The starting design is a 63-residue minibinder that lays two helices, and the long loop between them, against a phytocyanin domain-containing protein from Mikania micrantha.

Target sequence: MAYVKLNFVVITTIMMAYMHFPTMMAATAYVFGGAYKWTLPPIPNFYKEWTKEKKFFTFDRYYIWFKKKEHTFAEVESKKAYDTCNATTALYVVDDPGGLVITLKEVGVYYFFCTLHCKEGHKVSIEVN

Starting binder: MSREERIYELRLEAYEFAKEVVESGDPEKYITPDAKDMSPEEKAELLKNMEEFIKEFEEEEAQ

This is the structural model for those sequences.
């Protein structure tokens, strides 16, 4: 009787701890551009403004969606390539997704743009803490 | 890995994520900062976009 009651308390405590671990390790997911999604920005700094009130951490996820063939999604590794909208060294260029998810696993700054409208502000950089 | 393999990985992760969000019917559980500011109509559009992507991805895998 006493052992059974003790086991119940231990089991409940363990279950509460497991619920804490996922929550403490929970990654946040975002939609690049929020409700506007990934498209030609209404103003050049739209995506930069979208990042300003957010804090990004390792293993956060980012959902990217655009209609097939309307835009592209490219990742480059340097600020110079990002600033000049140069995709020649891009890690990838996606031109026909229904959707994409990226997970940023290391601290650092990551650079993304649409190769069609980058100079018009269809670009975003993410600083991961 | 090749660019094509990397793109497939991004799409597969999107498929798995979209299925979770659609099955829940609640974008706020999964994309809280962005979904919190969405109207009911904007959330419905997001779910519809995800449903379309899920269908397209499954059709591609069946080929």
């Amino acid at each position: 009787m006493a052992y059974v009651k003790l086991n119940f308390v231990v089991i409940t405590t363990i279950m509460m701890a497991y619920m804490h671990f996922p929550t403490m390790m929970a990654a946040t997911a975002y939609v690049f551009g929020g409700a506007y999604k990934w498209t030609l920005p209404p103003i050049p700094n739209f995506y930069k403004e979208w990042t300003k009130e957010k804090k990004f951490f390792t293993f956060d996820r980012y959902y990217i969606w655009f209609k097939k063939k309307e835009h592209t999604f490219a990742e480059v590794e340097s600020k110079k390539a990002y600033d000049t909208c140069n995709a020649t060294t891009a890690l990838y260029v996606v031109d026909d997704p229904g959707g994409l998810v990226i997970t940023l696993k290391e601290v650092g700054v990551y650079y993304f743009f649409c190769t069609l409208h980058c100079k018009e502000g269809h670009k975003v950089s993410i600083e991961v803490n | 890995m090749s660019r094509e393999e990397r793109i497939y990985e991004l799409r597969l992760e999107a498929y798995e994520f979209a299925k979770e969000v659609v099955e829940s019917g609640d974008p706020e559980k999964y994309i809280t900062p962005d979904a919190k500011d969405m109207s009911p109509e904007e959330k419905a559009e997001l779910l519809k976009n995800m449903e379309e992507f899920i269908k397209e991805f499954e059709e591609e895998e069946a080929q």

All structures here are models, so every effect on binding is a prediction rather than a measurement.

Helix 1 runs along the target's strands. Binder R3, R6, I7 and L10 gather around target Y92, while binder E13, A14 and F17 meet target V101. In the loop, binder I31 and P33 rest on target V31 and Y30, and binder D34 forms hydrogen bonds with target W50 and the V31 backbone, plus a salt bridge with target K54. Binder M38 and, in helix 2, E42 both touch target A35. The rest of helix 2 reaches target K37, Y63, W65, G98 and G99.

Each variant adds one mutation to the working design, meaning the best design so far.

## L10→M

L10→M, in helix 1, is predicted to strengthen binding. Like the leucine, the methionine sits among target Y92, L100 and I102 and shares a backbone hydrogen bond with target V101. Elsewhere, binder E45 loses its salt bridge with target K37. A flexible, unbranched side chain may fit this hydrophobic patch more comfortably, though the contacts alone do not explain the gain. M10 enters the working design.

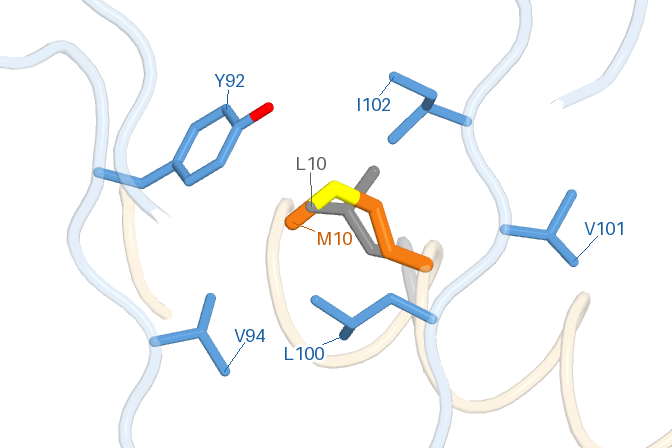
L10→M among target Y92, L100, V101 and I102, with the old side chain in gray, the new one in orange and target residues in blue. Here and below, any dashes link polar atoms that lie close in one sampled model; the text counts only contacts that most of the models share.

## A14→Q

With A14→Q, the design is predicted to bind much more weakly. The helix 1 alanine nestles against target Y63, G99, L100 and V101, whereas glutamine keeps only G99 and L100. The binder shifts on the target, and its M10 loses both the hydrogen bond to target V101 and the contact with I102. A longer, polar side chain probably cannot be housed in so close a fit. The working design keeps A14.

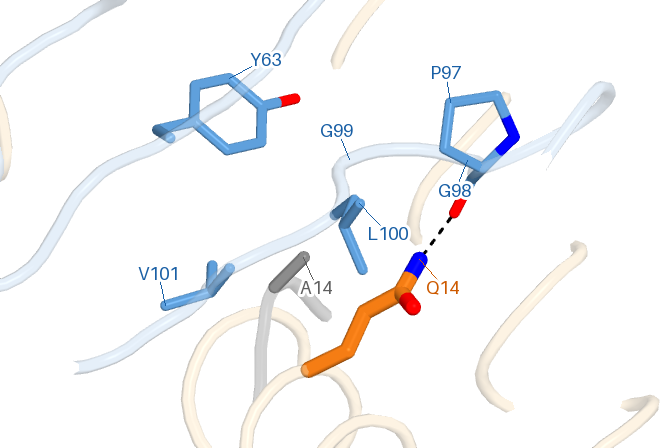
A14→Q beside target Y63 and the stretch from P97 to V101.

## P33→G

The loop mutation P33→G is predicted to be advantageous. Proline leans on target Y30; glycine instead makes a backbone hydrogen bond with target A29, while the binder's own Y30 gives one up. Binder I31 and D34 now touch target Y30, and the salt bridge from binder E45 returns. Glycine has the backbone NH that proline lacks and far more freedom to bend, which may let the loop settle along the target strand. G33 is carried forward with M10.

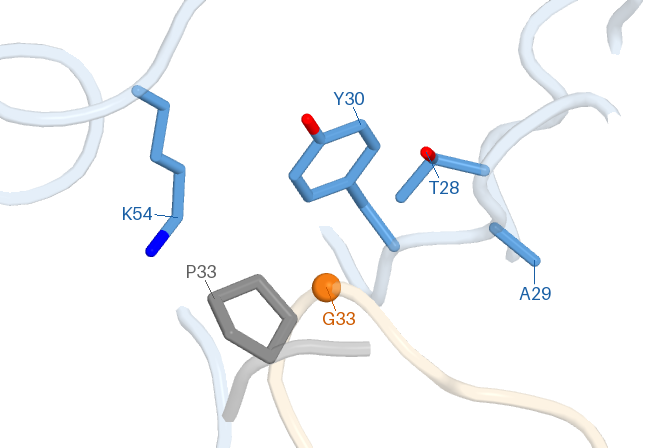
P33→G next to target T28, A29, Y30 and K54.

## M38→Q

M38→Q is predicted to be highly damaging. From the binder's loop, methionine covers target G34 and A35, but glutamine finds no lasting contact. Binder D34 also comes away from target Y30 and G34. The two side chains are similar in length, which suggests that this small, nonpolar surface favors methionine for its hydrophobicity. M38 stays.

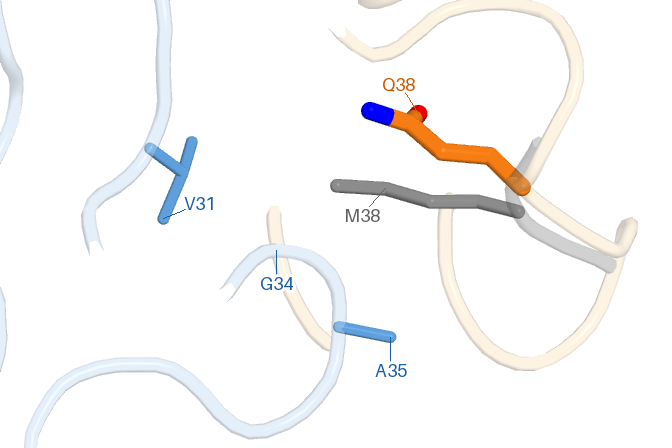
M38→Q near target V31, G34 and A35.

## F17→D

In helix 1, F17→D is predicted to weaken binding. The phenylalanine ring spans target A29, R61, Y63 and V101. Aspartate forms a salt bridge with R61 and a hydrogen bond with Y63, but no longer reaches A29 or V101. The new polar bonds apparently do not repay the lost hydrophobic contact and the cost of taking a charge out of water. F17 is retained.

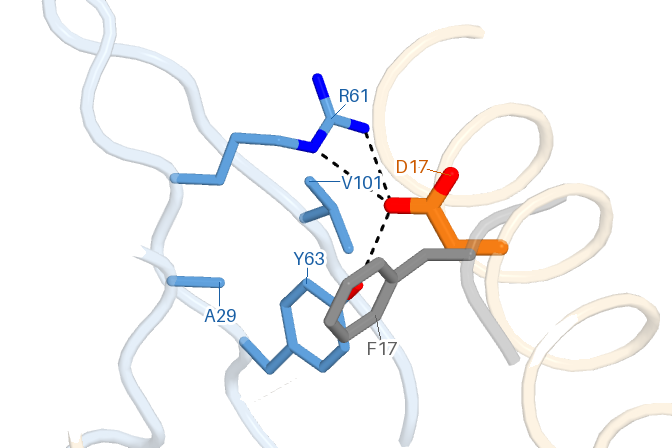
F17→D with target A29, R61, Y63 and V101.

## E56→L

E56→L is predicted to be tolerated, with binding about the same. The helix 2 glutamate only grazes target K68, P97 and G98. Leucine rests on P97, and binder R11 gains a hydrogen bond to that proline's backbone. These additions lie at the rim of the interface, where they seem to count for little, and the mutation is not adopted.

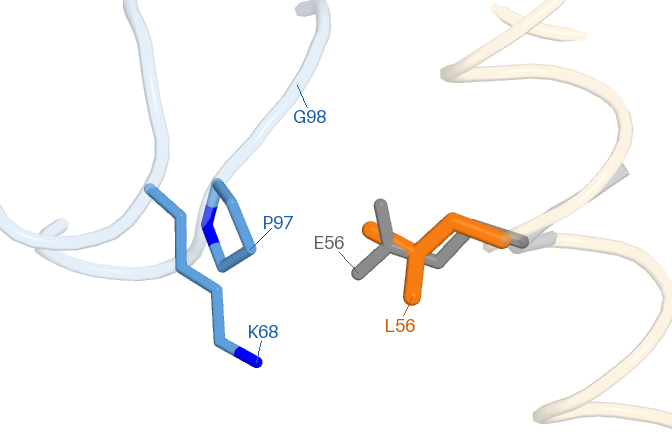
E56→L beside target K68, P97 and G98.

## R3→K

Predicted binding is essentially unchanged by R3→K. At the start of helix 1, arginine donates hydrogen bonds to the backbone of target A90 and L91 and lies against Y92. Lysine keeps the positive charge but touches only L91. The lost bonds are probably exposed enough for water to replace them cheaply. The working design keeps R3.

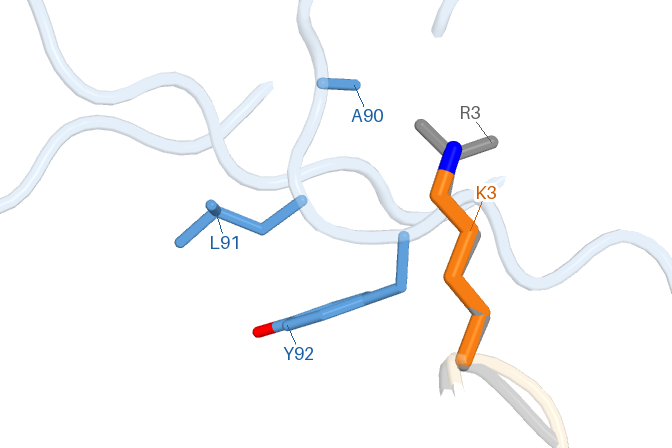
R3→K alongside target A90, L91 and Y92.

## E56→Q

The E56→Q variant is predicted to bind about as tightly as the working design. Glutamine brushes target D96 and P97, remaining as peripheral as the glutamate, and binder A14 loses contact with target Y63. Since both leucine and glutamine are neutral changes, the negative charge here appears unimportant. E56 remains.

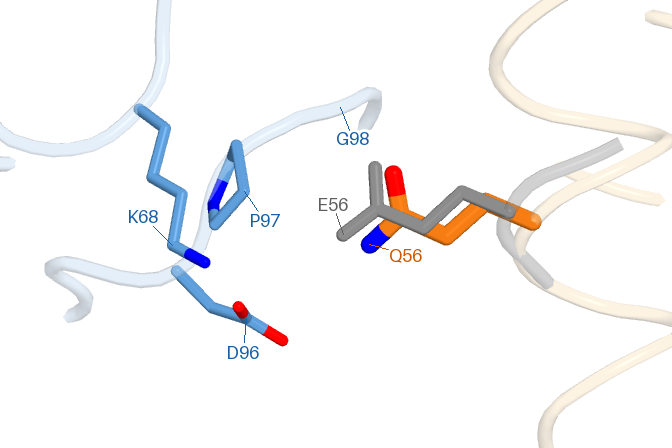
E56→Q near target K68, D96, P97 and G98.

## R3→H

R3→H is predicted to be tolerated, without a gain. Histidine lies against target Y92 and V93 but lacks arginine's hydrogen bonds to the target backbone, and binder I7 slips off target Y92. Three side chains with different contacts now give similar results, suggesting that little depends on the details at this end of the helix. The mutation is left out.

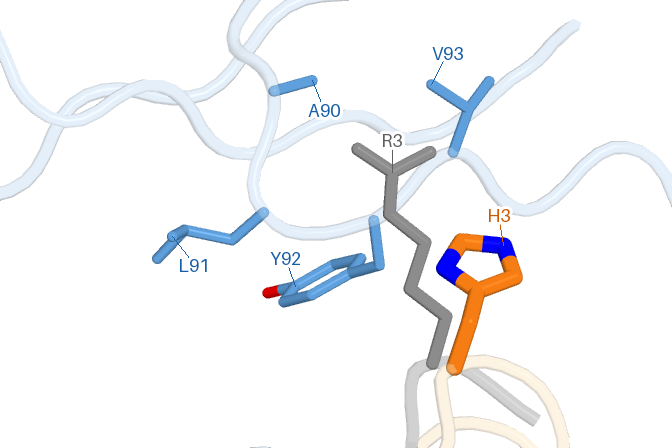
R3→H with target A90, L91, Y92 and V93.

## G33→A

Adding a methyl group with G33→A is predicted to weaken binding. Alanine touches target Y30, as the original proline does, but the backbone hydrogen bonds to target A29 disappear from both binder positions 32 and 33. Alanine has a backbone NH, so that group alone is not enough: glycine's small size or flexibility is the likelier advantage. G33 stays.

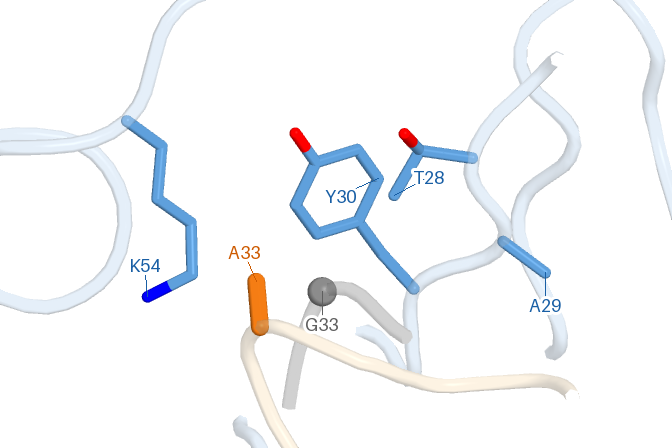
G33→A beside target T28, A29, Y30 and K54.

## I31→V

I31→V leaves predicted binding about where it is. The loop isoleucine contacts target Y30 and V31, while the shorter valine reaches only Y30. Binder T32 gains a hydrogen bond to the backbone of target A29, and binder N49 meets target K37, which may offset the loss. Valine also preserves isoleucine's branching next to the backbone. The working design continues with I31.

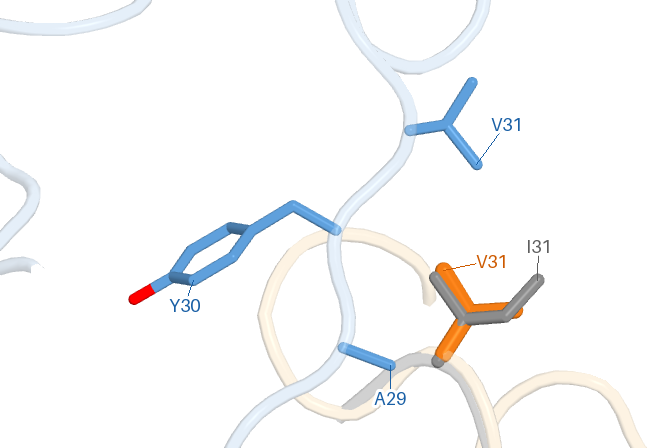
Binder I31→V against target A29, Y30 and V31.

## E45→F

With E45→F in helix 2, the binder is predicted to bind more weakly. The salt bridge to target K37 gives way to a ring lying against that lysine, and binder A14 loses target Y63. An opposite charge plausibly suits the lysine better than an aromatic surface does. The bridge is not indispensable, however, as L10→M comes out ahead without it. E45 is kept.

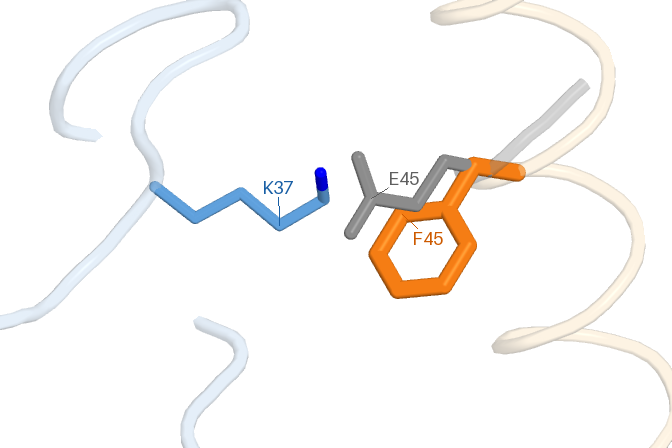
E45→F next to target K37.

## I7→V

Trimming a helix 1 side chain with I7→V is predicted to be tolerated. Isoleucine touches target Y92 and V94, and valine holds on to V94 alone. Binder R3, R6 and M10 still surround the tyrosine, which may be why the missing carbon makes no clear difference. I7 remains in the working design.

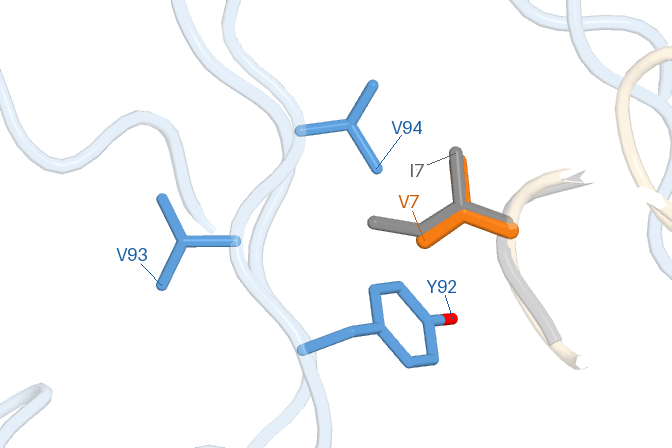
I7→V by target Y92, V93 and V94.

## E42→M

E42→M is predicted to be damaging. In helix 2, glutamate touches only target A35, whereas methionine spreads across V31, G34 and A35. Elsewhere, though, binder A14 loses target Y63 and G99, and binder D34 loses target Y30. The extra local contact may come at the expense of the fit at more central positions. The mutation is set aside.

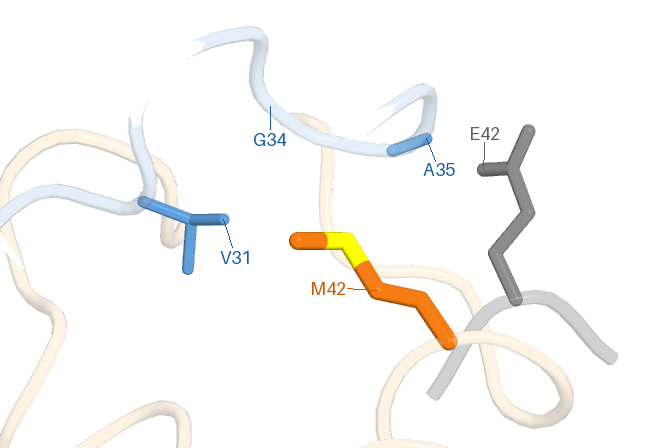
E42→M with target V31, G34 and A35.

## R6→Q

R6→Q is predicted to have little effect on binding. The helix 1 arginine lies against target Y92, while glutamine only skims L91 and Y92, and binder I7 also loses its contact with the tyrosine. As at positions 3 and 7, loosening the cover over Y92 seems to cost little. R6 is retained.

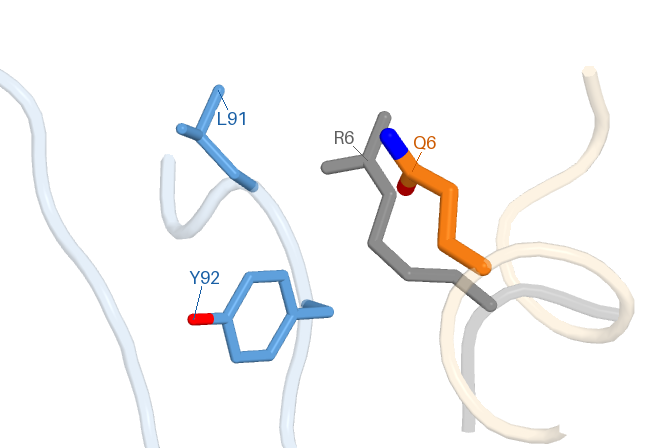
R6→Q near target L91 and Y92.

## A14→F

A14→F is predicted to weaken binding sharply. Phenylalanine meets the same target residues as alanine: Y63, G99, L100 and V101. However, binder F17 loses target A29 and Y63, and binder I7 loses target Y92, as though the ring props the helix away. Polar glutamine and hydrophobic phenylalanine both fare badly here, pointing to size as the problem. A14 stays.

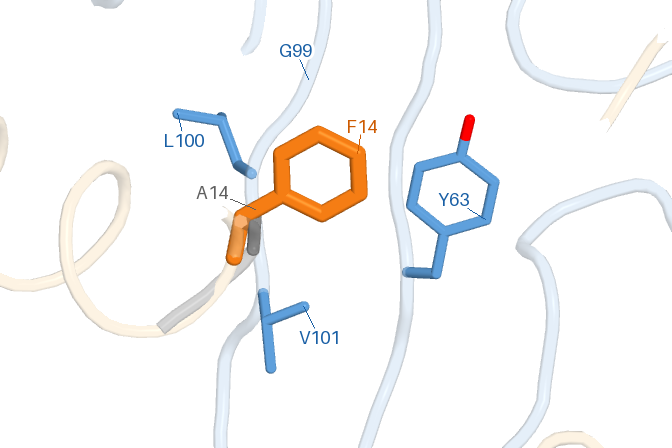
A14→F among target Y63, G99, L100 and V101.

## R11→H

The helix 1 mutation R11→H is predicted to be neutral. In the working design, arginine has only glancing contact with target D96, P97, G99 and L100. Histidine settles on P97 and L100 and hydrogen-bonds to the G99 backbone. Binder N49 gains hydrogen bonds with target K37 and W65, but binder A14 and F53 lose target Y63 and G98, respectively. Gains and losses may cancel, and R11 is kept.

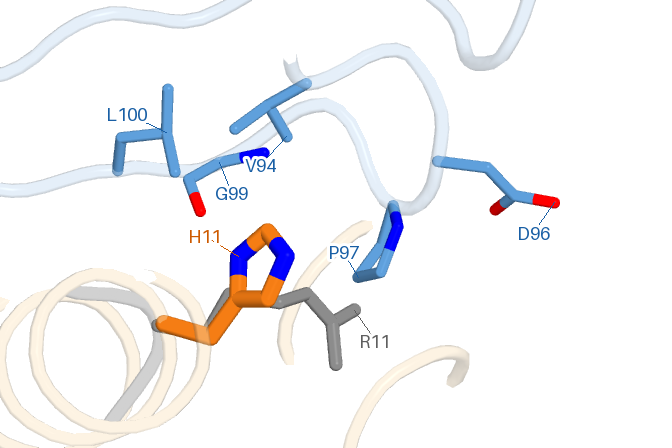
R11→H beside target V94, D96, P97, G99 and L100.

## I31→L

The I31→L variant is predicted to bind more weakly. Leucine keeps the contact with target V31 but trades target Y30 for A29, and binder D34 no longer rests against target G34 and W50. Isoleucine and the tolerated valine both branch at the β-carbon, while leucine branches one carbon further out, so that shape may help position the loop. The working design keeps I31.

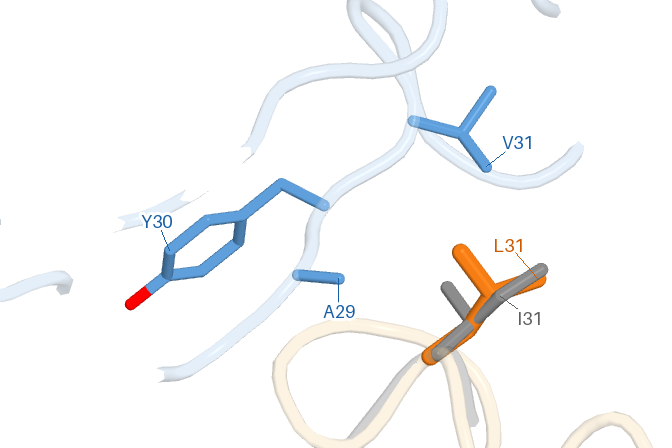
Binder I31→L next to target A29, Y30 and V31.

## G33→R

G33→R is predicted to be severely damaging. Arginine lies against target Y30 and forms hydrogen bonds with it and with the backbone of target K55, but glycine's backbone bond to target A29 is gone. Proline, alanine and arginine all touch Y30 and all lack that bond, which suggests that a close backbone approach is worth more here than side-chain contacts. G33 remains.

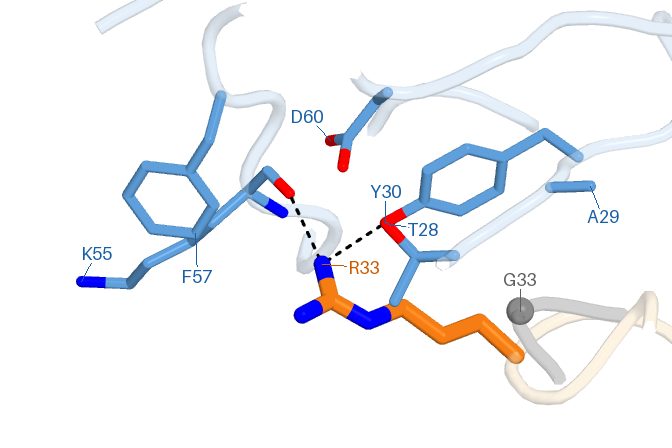
G33→R with target A29, Y30, K55, F57 and D60.

## The resulting design

The best design overall carries L10→M and P33→G. It is predicted to bind more tightly than the starting design, and its interface is modeled with confidence.

Final binder: MSREERIYEMRLEAYEFAKEVVESGDPEKYITGDAKDMSPEEKAELLKNMEEFIKEFEEEEAQ

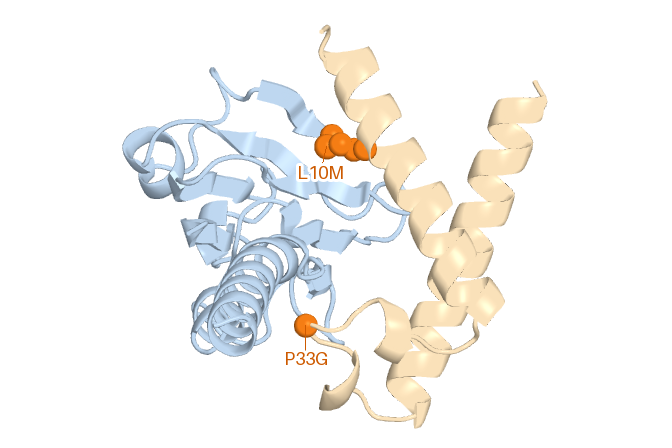
The final complex, with the target in pale blue, the binder in pale orange and the changes L10→M and P33→G as orange spheres.

On helix 1, the predictions favor a close hydrophobic fit against target Y63 and the stretch from G99 to I102. That means methionine over leucine at binder position 10, a small alanine at 14 and phenylalanine at 17. Bulk at 14 is strongly disfavored whether polar or not, and aspartate's salt bridge at 17 does not replace the ring.

In the binder's loop, they favor a β-branched residue at 31, glycine at 33 for backbone pairing with target A29, and hydrophobic methionine rather than glutamine at 38, over target G34 and A35. Binder D34 makes a network of polar bonds here, although no variant tests it directly. On helix 2, the glutamates at 42 and 45 are preferred to the hydrophobic replacements tried, with E45 pairing with target K37.

Binder positions 3, 6, 7, 11 and 56 accept the mutations tried with little predicted effect. Elsewhere, the predictions weigh against side chains that add contacts of their own while disturbing the fit around binder A14 or the loop's backbone pairing with the target.